A tryptophan on a short β-strand is the most distinctive residue of the site examined here, on a putative conserved secreted protein from an unclassified Synechococcus. The site also takes in neighbouring helices and an N-terminal strand rich in isoleucine.

Target sequence: MNIKIILTSILSVAASTWLANPVHSFTSEINAIESVIENRVGTKVLWSNGHDLCKGDIYGFYNPEKDVVVMCQENHSFDYNELIGTLKHEGWHAVQHKCNNNKAALSDELIRKHMDSRTRNVLHNYPHKQHRSEAEARVVENIPTKNWISGVEFYCS

Starting design, a 71-residue minibinder: MELDVSSSRVRKEGKQLVIKITDEDIDLEEYKRKPVLAVEYEEDGVEKEALMIIGFDEDGDAWARLYPPKD

The two are predicted to dock like this:
């Protein structure tokens, strides 16, 4: 098996193929989110491939003591939206920790309005004092990236 | 960048390709800052596209994962 990898030139191809090429669209989106986490929140993003911290079924986590978002890419399937959702989720925990005194930023009304039954069931795995912060992270992982970035810029100003 | 990688450095994990990367292949310090890339790749003569993410293990060894688009 021979693998030859060529970086696709964005300048020569992007103008004509962006709407039809999901690889470029998702790559740009992930890079935008990572850039905001690193440049506005000041938190590092670590992409793991075999790190012991990523044992089990963990898609990612935020470590407040080291101030790092860890993306456990070895545990993700072939779903680009899953990678984006996890990055938004764990990046938002960095926002909560560093920019909102370790508390959920959204109102109870907004969290409750957008919370689904799947989220409610998963919260049983968390201590009660973390329910609001975790519910919020699950709500914001599904918002459009532009709105997610605007939120980071608002709370981490 | 262009990488021509021998099969001994490539492993399949489901639909993903996992490739061991060395300092001779790429400037690892540059890609520590920009680890997420859109790539075209050729696998046994077949041209494909993928999201490539360069990740590191606990020893600091670098690996590239290629995520092809969803069918």
């Amino acid at each position: 098996m021979n693998i030859k990898i060529i970086l696709t030139s964005i300048l020569s191809v992007a103008a004509s193929t962006w709407l039809a090429n999901p690889v470029h669209s998702f790559t740009s989106e992930i890079n935008a989110i990572e850039s905001v986490i690193e440049n506005r929140v000041g938190t590092k993003v670590l992409w793991s491939n075999g790190h012991d911290l990523c044992k089990g079924d963990i898609y990612g986590f935020y470590n407040p003591e080291k101030d790092v978002v860890v993306m456990c890419q070895e545990n993700h399937s072939f779903d680009y939206n899953e990678l984006i959702g996890t990055l938004k989720h764990e990046g938002w925990h960095a926002v909560q920790h560093k920019c909102n005194n370790n508390k959920a930023a959204l109102s109870d009304e907004l969290i409750r309005k957008h919370m689904d039954s799947r989220t409610r069931n998963v919260l049983h795995n968390y201590p009660h004092k973390q329910h609001r912060s975790e519910a919020e992270a699950r709500v914001v992982e599904n918002i459009p990236t532009k709105n997610w970035i605007s939120g980071v810029e608002f709370y981490c100003s | 960048m262009e990488l021509d990688v021998s099969s001994s450095r490539v492993r399949k994990e489901g639909k993903q390709l996992v490739i061991k990367i060395t300092d001779e292949d790429i400037d690892l310090e540059e890609y520590k800052r920009k680890p997420v890339l859109a790539v075209e790749y050729e696998e046994d003569g077949v041209e494909k596209e993928a999201l490539m993410i360069i990740g590191f293990d606990e020893d600091g060894d670098a690996w590239a994962r290629l995520y092809p688009p969803k069918d």

All structures and outcomes below were computed with a structure prediction model, not measured, and real binding may differ.

In the starting complex, binder strands 1 and 4 paired through their backbones with the target's N-terminal strand, while strand 5 paired with target Trp47 and Asn49. Binder Pro35, Val36 and Ile53 gathered around the tryptophan, and binder Ala38, Leu51, Arg65 and Tyr67 faced the helices. Each variant was built from, and compared with, the best design up to that point, called the working design. All changes were made in the binder.

## Variant 1

Val10Phe/Val39Ile/Arg65Gln was predicted to be deleterious. Originally, the two valines lay against target Met1, Ile3 and Ile5, while Arg65 hydrogen-bonded to target Asn49 and rested on Gln73 and Glu74. The variant could not be placed reliably on the target, leaving its contacts unknown. Crowding by the larger hydrophobic residues and the shorter reach of glutamine were both possible causes.

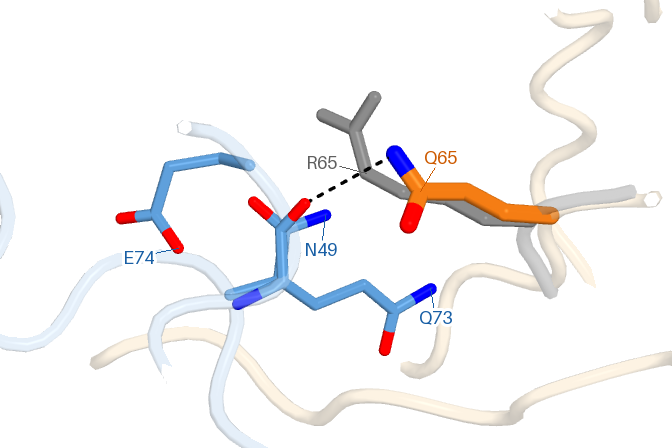
Arg65Gln beside target Asn49, Gln73 and Glu74, with the old side chain in gray, the new one in orange and target residues in blue. The close-ups each come from a single predicted structure, whose polar contacts are dashed; the text counts only contacts that most of the models share.

## Variant 2

Predicted affinity fell with Ala38Leu/Asp44Trp/Ile53Leu. Binder Ala38 had sat against target His24 and Thr27, Asp44 had hydrogen-bonded to the backbone of target Asn2, and Ile53 had contacted target Trp47 and Gln73. No dependable complex emerged. Leucine may have been too large for a space occupied by alanine's methyl group, although either other change could have contributed.

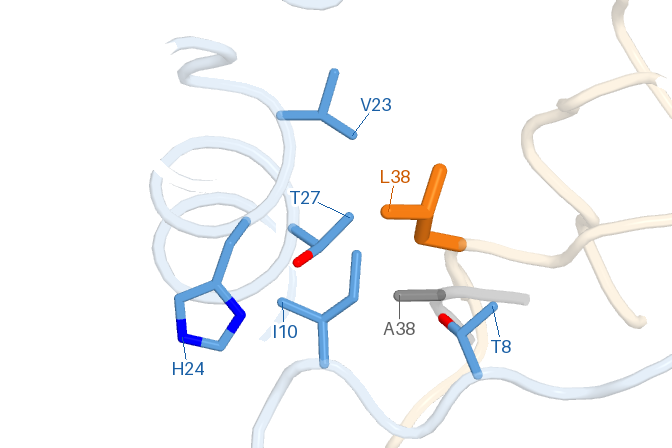
Ala38Leu with target Val23, His24 and Thr27.

## Variant 3

With Leu37Thr/Pro68Val, the modelled interaction became weaker. In the working design, Leu37 met target Leu7 and Pro68 lay against target Phe78. The new arrangement was uncertain, but threonine offers less nonpolar surface than leucine, and replacing proline may have loosened the binder loop beside the aromatic ring.

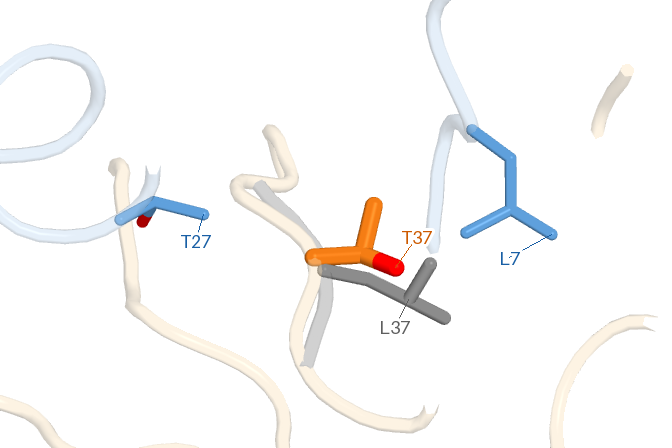
Leu37Thr near target Leu7 and Thr27.

## Variant 4

Val18Lys/Glu49Asp was predicted to destabilize the complex. Binder Val18 had only grazed target Asn49, whereas binder Glu49 had hydrogen-bonded to target Asn21. Without a trustworthy structure, the cause remained conjectural: aspartate might fall short of that partner, and lysine might place a charge in poorly solvated surroundings.

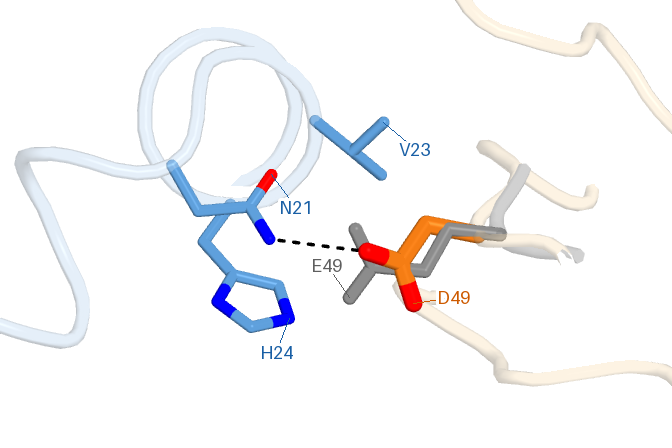
Glu49Asp with target Asn21, Val23 and His24.

## Variant 5

The pair Ala38Leu/Pro69Arg lowered predicted affinity, so the starting sequence remained the working design. Both changes enlarged compact residues facing one target helix, Ala38 at its His24 and Thr27, and Pro69 at its Val23. The binder's position was no longer well defined, possibly because the added bulk held it away from this helix.

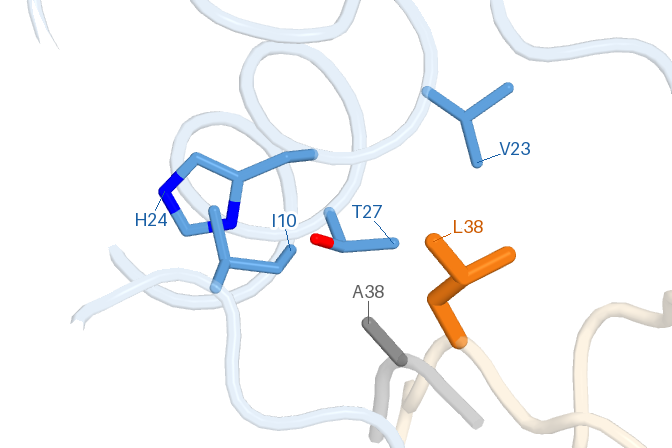
Ala38Leu alongside target Ile10, Val23, His24 and Thr27.

## Variant 6

Lys34Gln/Glu58Ser was predicted to be beneficial and became the working design. Binder Glu58 had rested on target His51 and Asp52, bringing negative charges close together. Ser58 instead hydrogen-bonded to both the side chain and the backbone of that aspartate. Exchanging repulsion for a small hydrogen-bond donor was the likeliest explanation, since binder Gln34 merely brushed target Asn31, but the changes were not tested separately. The gain came despite the loss of hydrogen bonds from binder Gln16 and Tyr67 to the backbones of target His76 and Gln73, respectively.

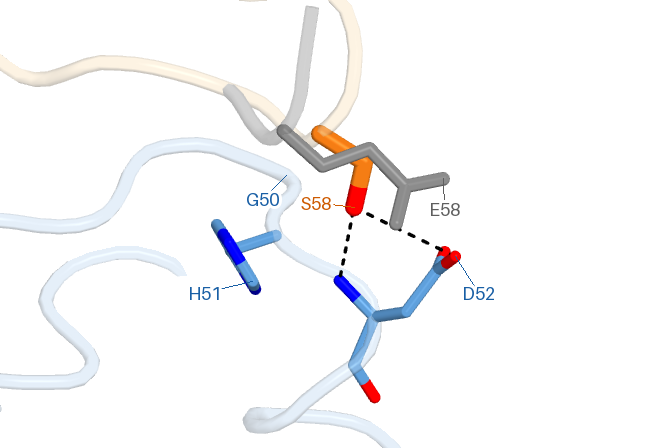
Glu58Ser beside target Gly50, His51 and Asp52.

## Variant 7

Ala38Ile/Asp57Glu was predicted to be strongly deleterious. Binder Ala38 had fitted against target His24 and Thr27, and binder Asp57 against target Gly50. The variant yielded no reliable geometry. Both positions may have lacked room, whether for a β-branched isoleucine or for a longer acidic side chain.

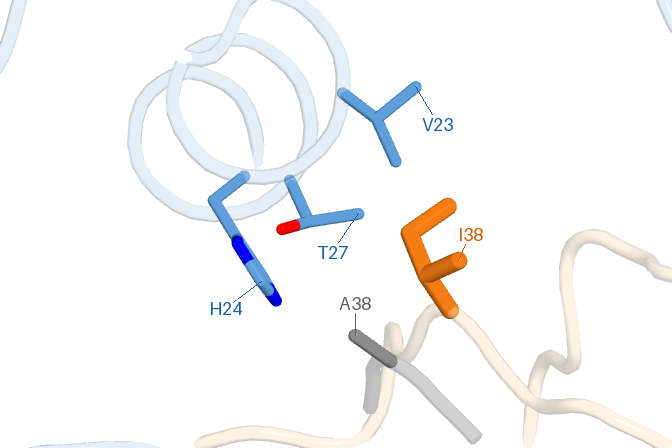
Ala38Ile with target Val23, His24 and Thr27.

## Variant 8

Introducing Ile53Val/Gly55Phe made the modelled interaction much weaker. Binder Ile53 had leaned on target Trp47 and Gln73, while binder Gly55 lay at the edge of contact with both, and with target Ser48 and Asn49. New contacts could not be assigned. A phenyl ring in place of glycine plausibly obstructed the adjacent strand pairing, and valine may have left the tryptophan less well covered.

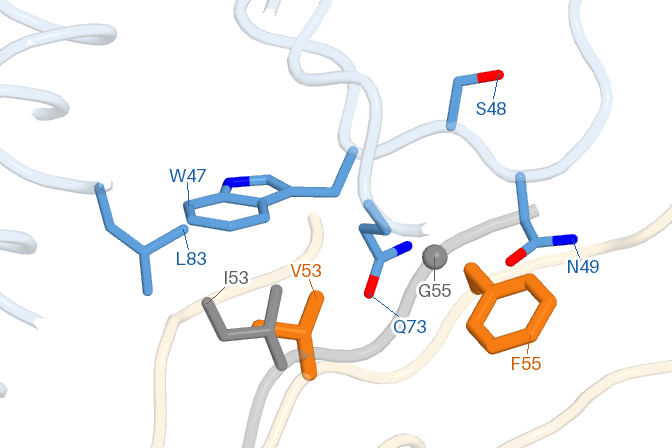
Ile53Val/Gly55Phe among target Trp47, Ser48, Asn49, Gln73 and Leu83.

## Variant 9

For Ala38Leu/Phe56Tyr, predicted affinity fell sharply. Binder Phe56 had bonded to target Trp47 and Asn49 through its backbone, which tyrosine could in principle also do. Suspicion therefore fell more on the enlargement of binder Ala38 against the target helix, although the complex was too uncertain to confirm this.

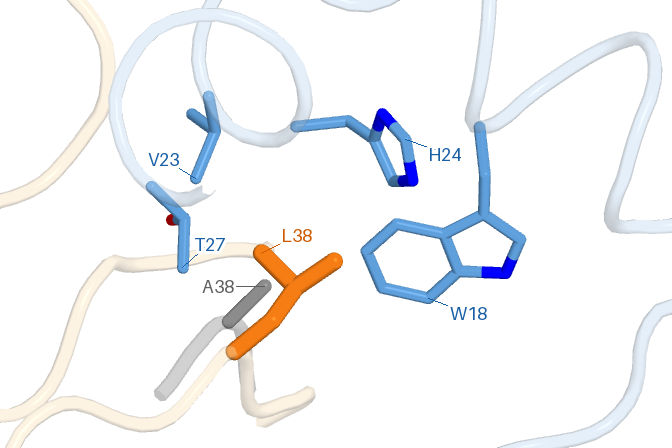
Ala38Leu near target Trp18, Val23, His24 and Thr27.

## Variant 10

Glu2Leu/Glu43Trp/Arg65Leu was predicted to destabilize the complex substantially. Binder Leu65 still touched target Asn49 and Gln73, but lost arginine's hydrogen bond to the former and its contact with target Glu74. Binder Val36 also ceased to rest on target Asn31. Position 2 stayed peripheral, Trp43 added contact with target Asn2, and binder Asp4 and Ser7 gained hydrogen bonds to the target's N-terminus. These additions did not compensate, perhaps because leucine at position 65 was a poor match for such a polar patch.

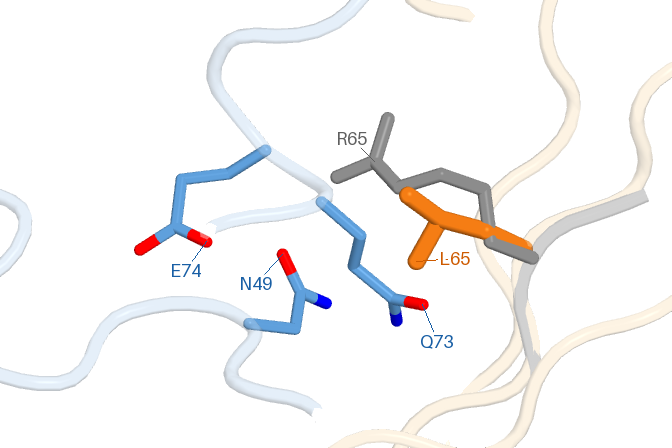
Arg65Leu with target Asn49, Gln73 and Glu74.

## Variant 11

With Leu3Ile/Glu42Arg/Phe56Glu, predicted affinity rose, and all three changes were carried forward. Each position kept its backbone hydrogen bonds. Binder Glu56 gained contact with target Leu46, possibly through its methylene groups, and binder Arg42 lay along target Lys4 despite their shared positive charge. Binder Ile3, meanwhile, lost the packing that leucine had made with target Ile5. This mixture did not clearly explain the improvement.

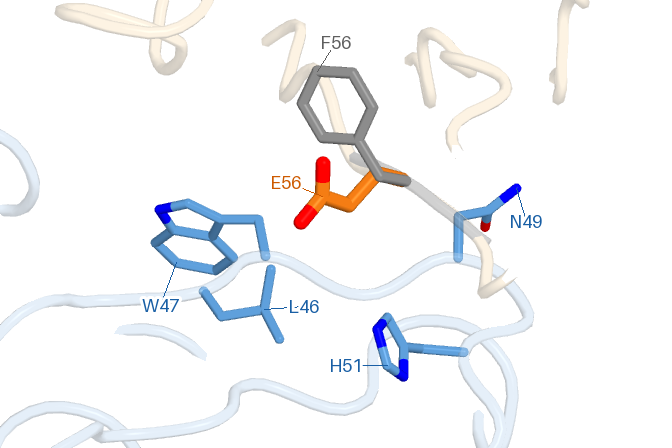
Phe56Glu beside target Leu46, Trp47, Asn49 and His51.

## Variant 12

Ile26Met/Glu30Lys/Pro35Ser/Leu51Ile was predicted to stabilize the complex and was adopted as the working design. Binder Leu51 had contacted target Thr27 and Tyr80. Ile51 gave up a backbone hydrogen bond to that tyrosine but settled among target Val23, Phe26 and Tyr80, a hydrophobic group well suited to a branched aliphatic residue. Binder Leu66 and Pro69 also gained contacts with target Ile5 and Tyr80, respectively, while binder Glu43 left target Met1. Of the other new residues, Ser35 largely withdrew from target Trp47, Met26 skimmed target Leu7, and Lys30 made no consistent contact. Better packing around position 51 was thus a reasonable but unisolated explanation.

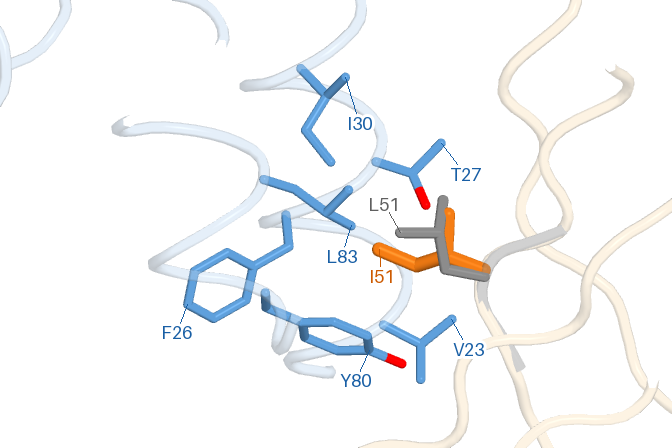
Leu51Ile among target Val23, Phe26, Thr27 and Tyr80.

## Variant 13

The modelled interaction grew far weaker with Ser35Ile/Ile53Tyr/Ile54Val/Glu56Thr. All the altered positions had bordered target Trp47, with Ile53 also touching target Gln73 and Leu83, and Glu56 touching target Leu46. No credible placement was obtained. Tyrosine may have overfilled the space at position 53, but so many changes around one residue could not be disentangled.

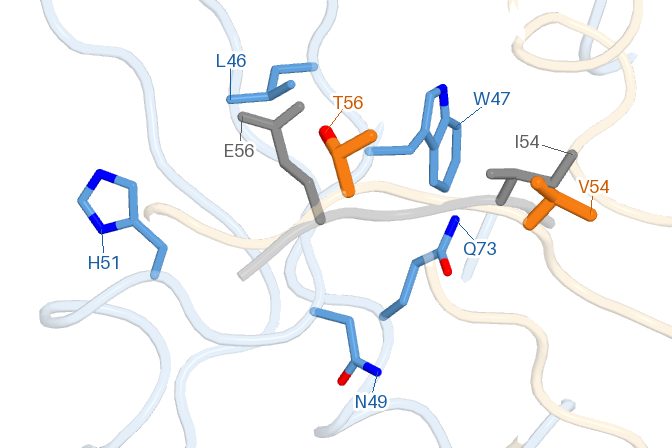
Ile54Val/Glu56Thr with target Leu46, Trp47 and Asn49.

## Variant 14

Ile51Phe/Asp57Thr/Tyr67Ala brought a large fall in predicted affinity. Binder Tyr67 had hydrogen-bonded to target Gln73 and lain against target Tyr80 and Leu83, roles that a methyl side chain could hardly fill. Phenylalanine at position 51 may also have crowded the same region, and threonine may have altered the approach to target Gly50. The variant's structure was too doubtful to distinguish these possibilities.

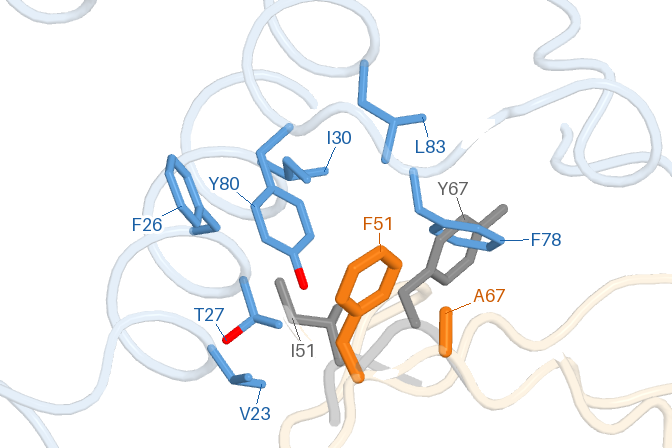
Ile51Phe/Tyr67Ala near target Val23, Phe26, Tyr80 and Leu83.

## Variant 15

Val18Leu/Leu66Glu was predicted to be markedly deleterious. Binder Leu66 had made a hydrophobic contact with target Ile5, whereas Glu66 only grazed target Phe78. Position 18 remained marginal to target Asn49. Contacts shifted elsewhere too: binder Val36, for example, left target Trp47 and gained Thr27. A carboxylate in a nonpolar setting probably disturbed the packing, although an effect of Leu18 on the binder's fold could not be excluded.

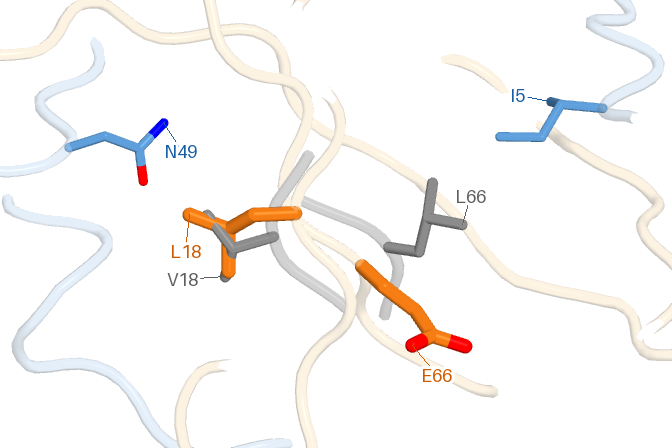
Val18Leu/Leu66Glu with target Ile5 and Asn49.

## Variant 16

Predicted affinity dropped steeply for Met1Phe/Asp4Ala/Ala38Arg. Binder Met1 had paired with and rested on target Leu7, and binder Asp4 had lain against target Lys4. What replaced these contacts was unresolved. As with leucine and isoleucine, arginine at position 38 may have found too little room beside target His24 and Thr27.

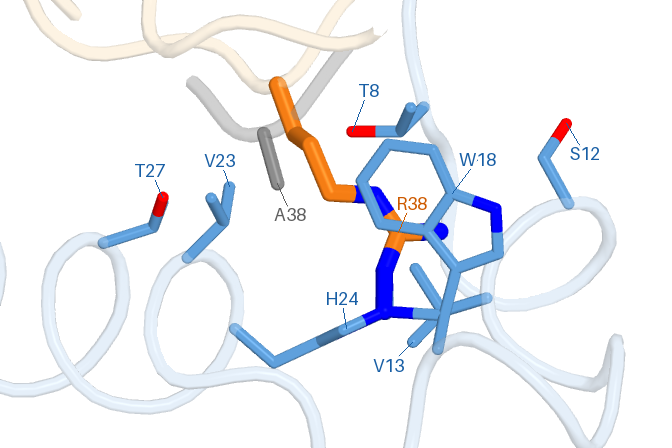
Ala38Arg alongside target Trp18, Val23, His24 and Thr27.

## Variant 17

Leu37Asn/Trp63Gln/Arg65Asn/Tyr67Thr weakened the modelled interaction greatly. Target Asn49 lost both the close packing of binder Trp63 and the hydrogen bond from binder Arg65. Binder Thr67 retained the backbone bond and packing with target Tyr80 and reached Phe78, but no longer bonded to target Gln73 or touched Leu83. Position 37 stayed peripheral. The shorter side chains on strand 6 apparently could not span the distance to their former partners, despite being polar.

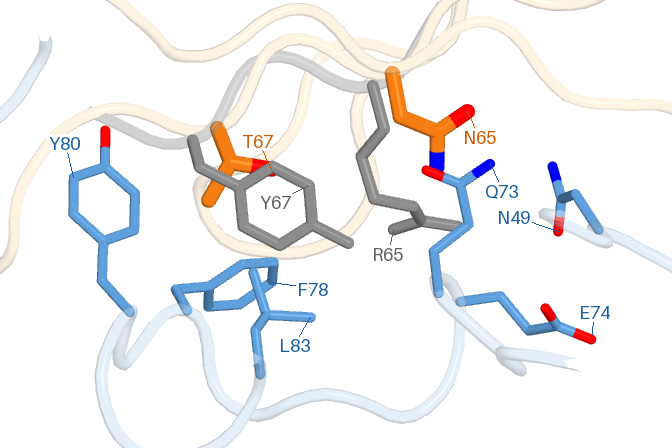
Arg65Asn/Tyr67Thr with target Asn49, Gln73, Phe78, Tyr80 and Leu83.

## Variant 18

The combination Leu37Phe/Tyr67Met was predicted to destabilize the complex. Binder Phe37 gained contact with target Leu7. Binder Met67 kept the backbone bond to target Tyr80, but its packing moved from target Tyr80 and Leu83 to Gln73 and Phe78, and the hydrogen bond to Gln73 disappeared. Hydrogen bonds from binder Asp44 to target Asn2 and from binder Gln16 to target Phe78 were also lost. Hydrophobic bulk alone seemed an incomplete substitute for tyrosine's ring and hydroxyl.

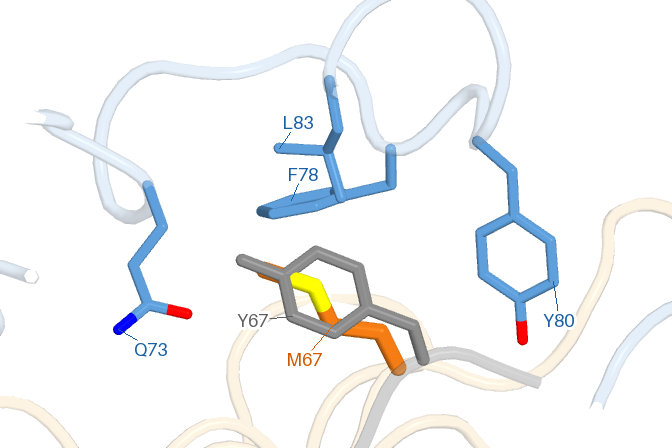
Tyr67Met among target Gln73, Phe78, Tyr80 and Leu83.

## Variant 19

Val36Ile/Arg42Lys/Ala50Gly/Ile51Phe was predicted to be highly deleterious. Binder Lys42 lacked the backbone pairing that arginine had made with target Lys4. Binder Phe51 stayed on target Tyr80 but exchanged Val23 and Phe26 for Leu83, and binder Ala38 parted from target His24. Ile36 kept valine's contacts and added target Thr27, while position 50 remained marginal. The ring may have fitted poorly against the helices, and glycine may have made strand 5 less stable.

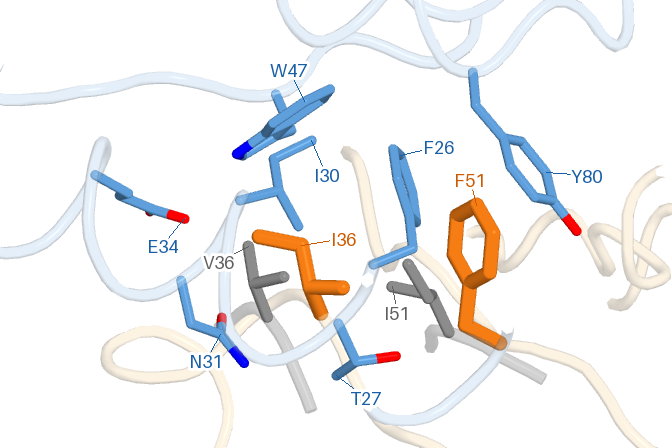
Val36Ile/Ile51Phe with target Phe26, Thr27, Ile30, Trp47 and Tyr80.

## The final design and the target's preferences

Variant 12 was the best design overall, carrying Leu3Ile/Ile26Met/Glu30Lys/Lys34Gln/Pro35Ser/Glu42Arg/Leu51Ile/Phe56Glu/Glu58Ser. Its modelled interaction was much stronger than that of the starting design, and its interface was predicted with confidence.

Final sequence: MEIDVSSSRVRKEGKQLVIKITDEDMDLEKYKRQSVLAVEYREDGVEKEAIMIIGEDSDGDAWARLYPPKD

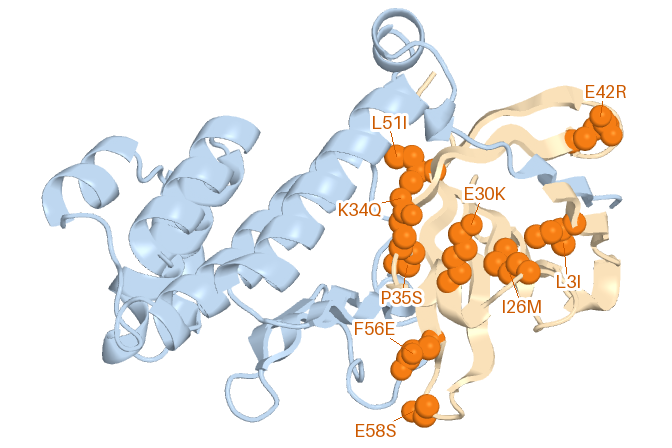
The final complex, with the target in pale blue, the binder in pale orange and side chains that differ from the start as orange spheres.

The predictions favored a binder built on backbone pairing, with positions 1, 3, 5, 40, 42 and 44 along the target's N-terminal segment and position 56 against target Trp47 and Asn49. Medium-sized aliphatic side chains supported this framework: binder Val36 and Ile53 on the tryptophan, Val39 and Leu66 on target Ile5, and Ile51 among target Val23, Phe26 and Tyr80. On strand 6, they favored large residues able to pack or hydrogen-bond, with Trp63 and Arg65 at target Asn49 and Tyr67 spanning target Gln73, Tyr80 and Leu83. Alanine was preferred at binder position 38, and a small neutral hydrogen-bond donor at position 58, opposite target Asp52.

The predictions disfavored enlarging binder position 38, placing aromatic rings at 51, 53 or 55, shortening the side chains at 65 or 67, and putting glutamate at 58 or 66. Because every variant combined several changes, these preferences remained inferences, best supported where the pattern recurred, as at binder Ala38, Ile53, Arg65 and Tyr67.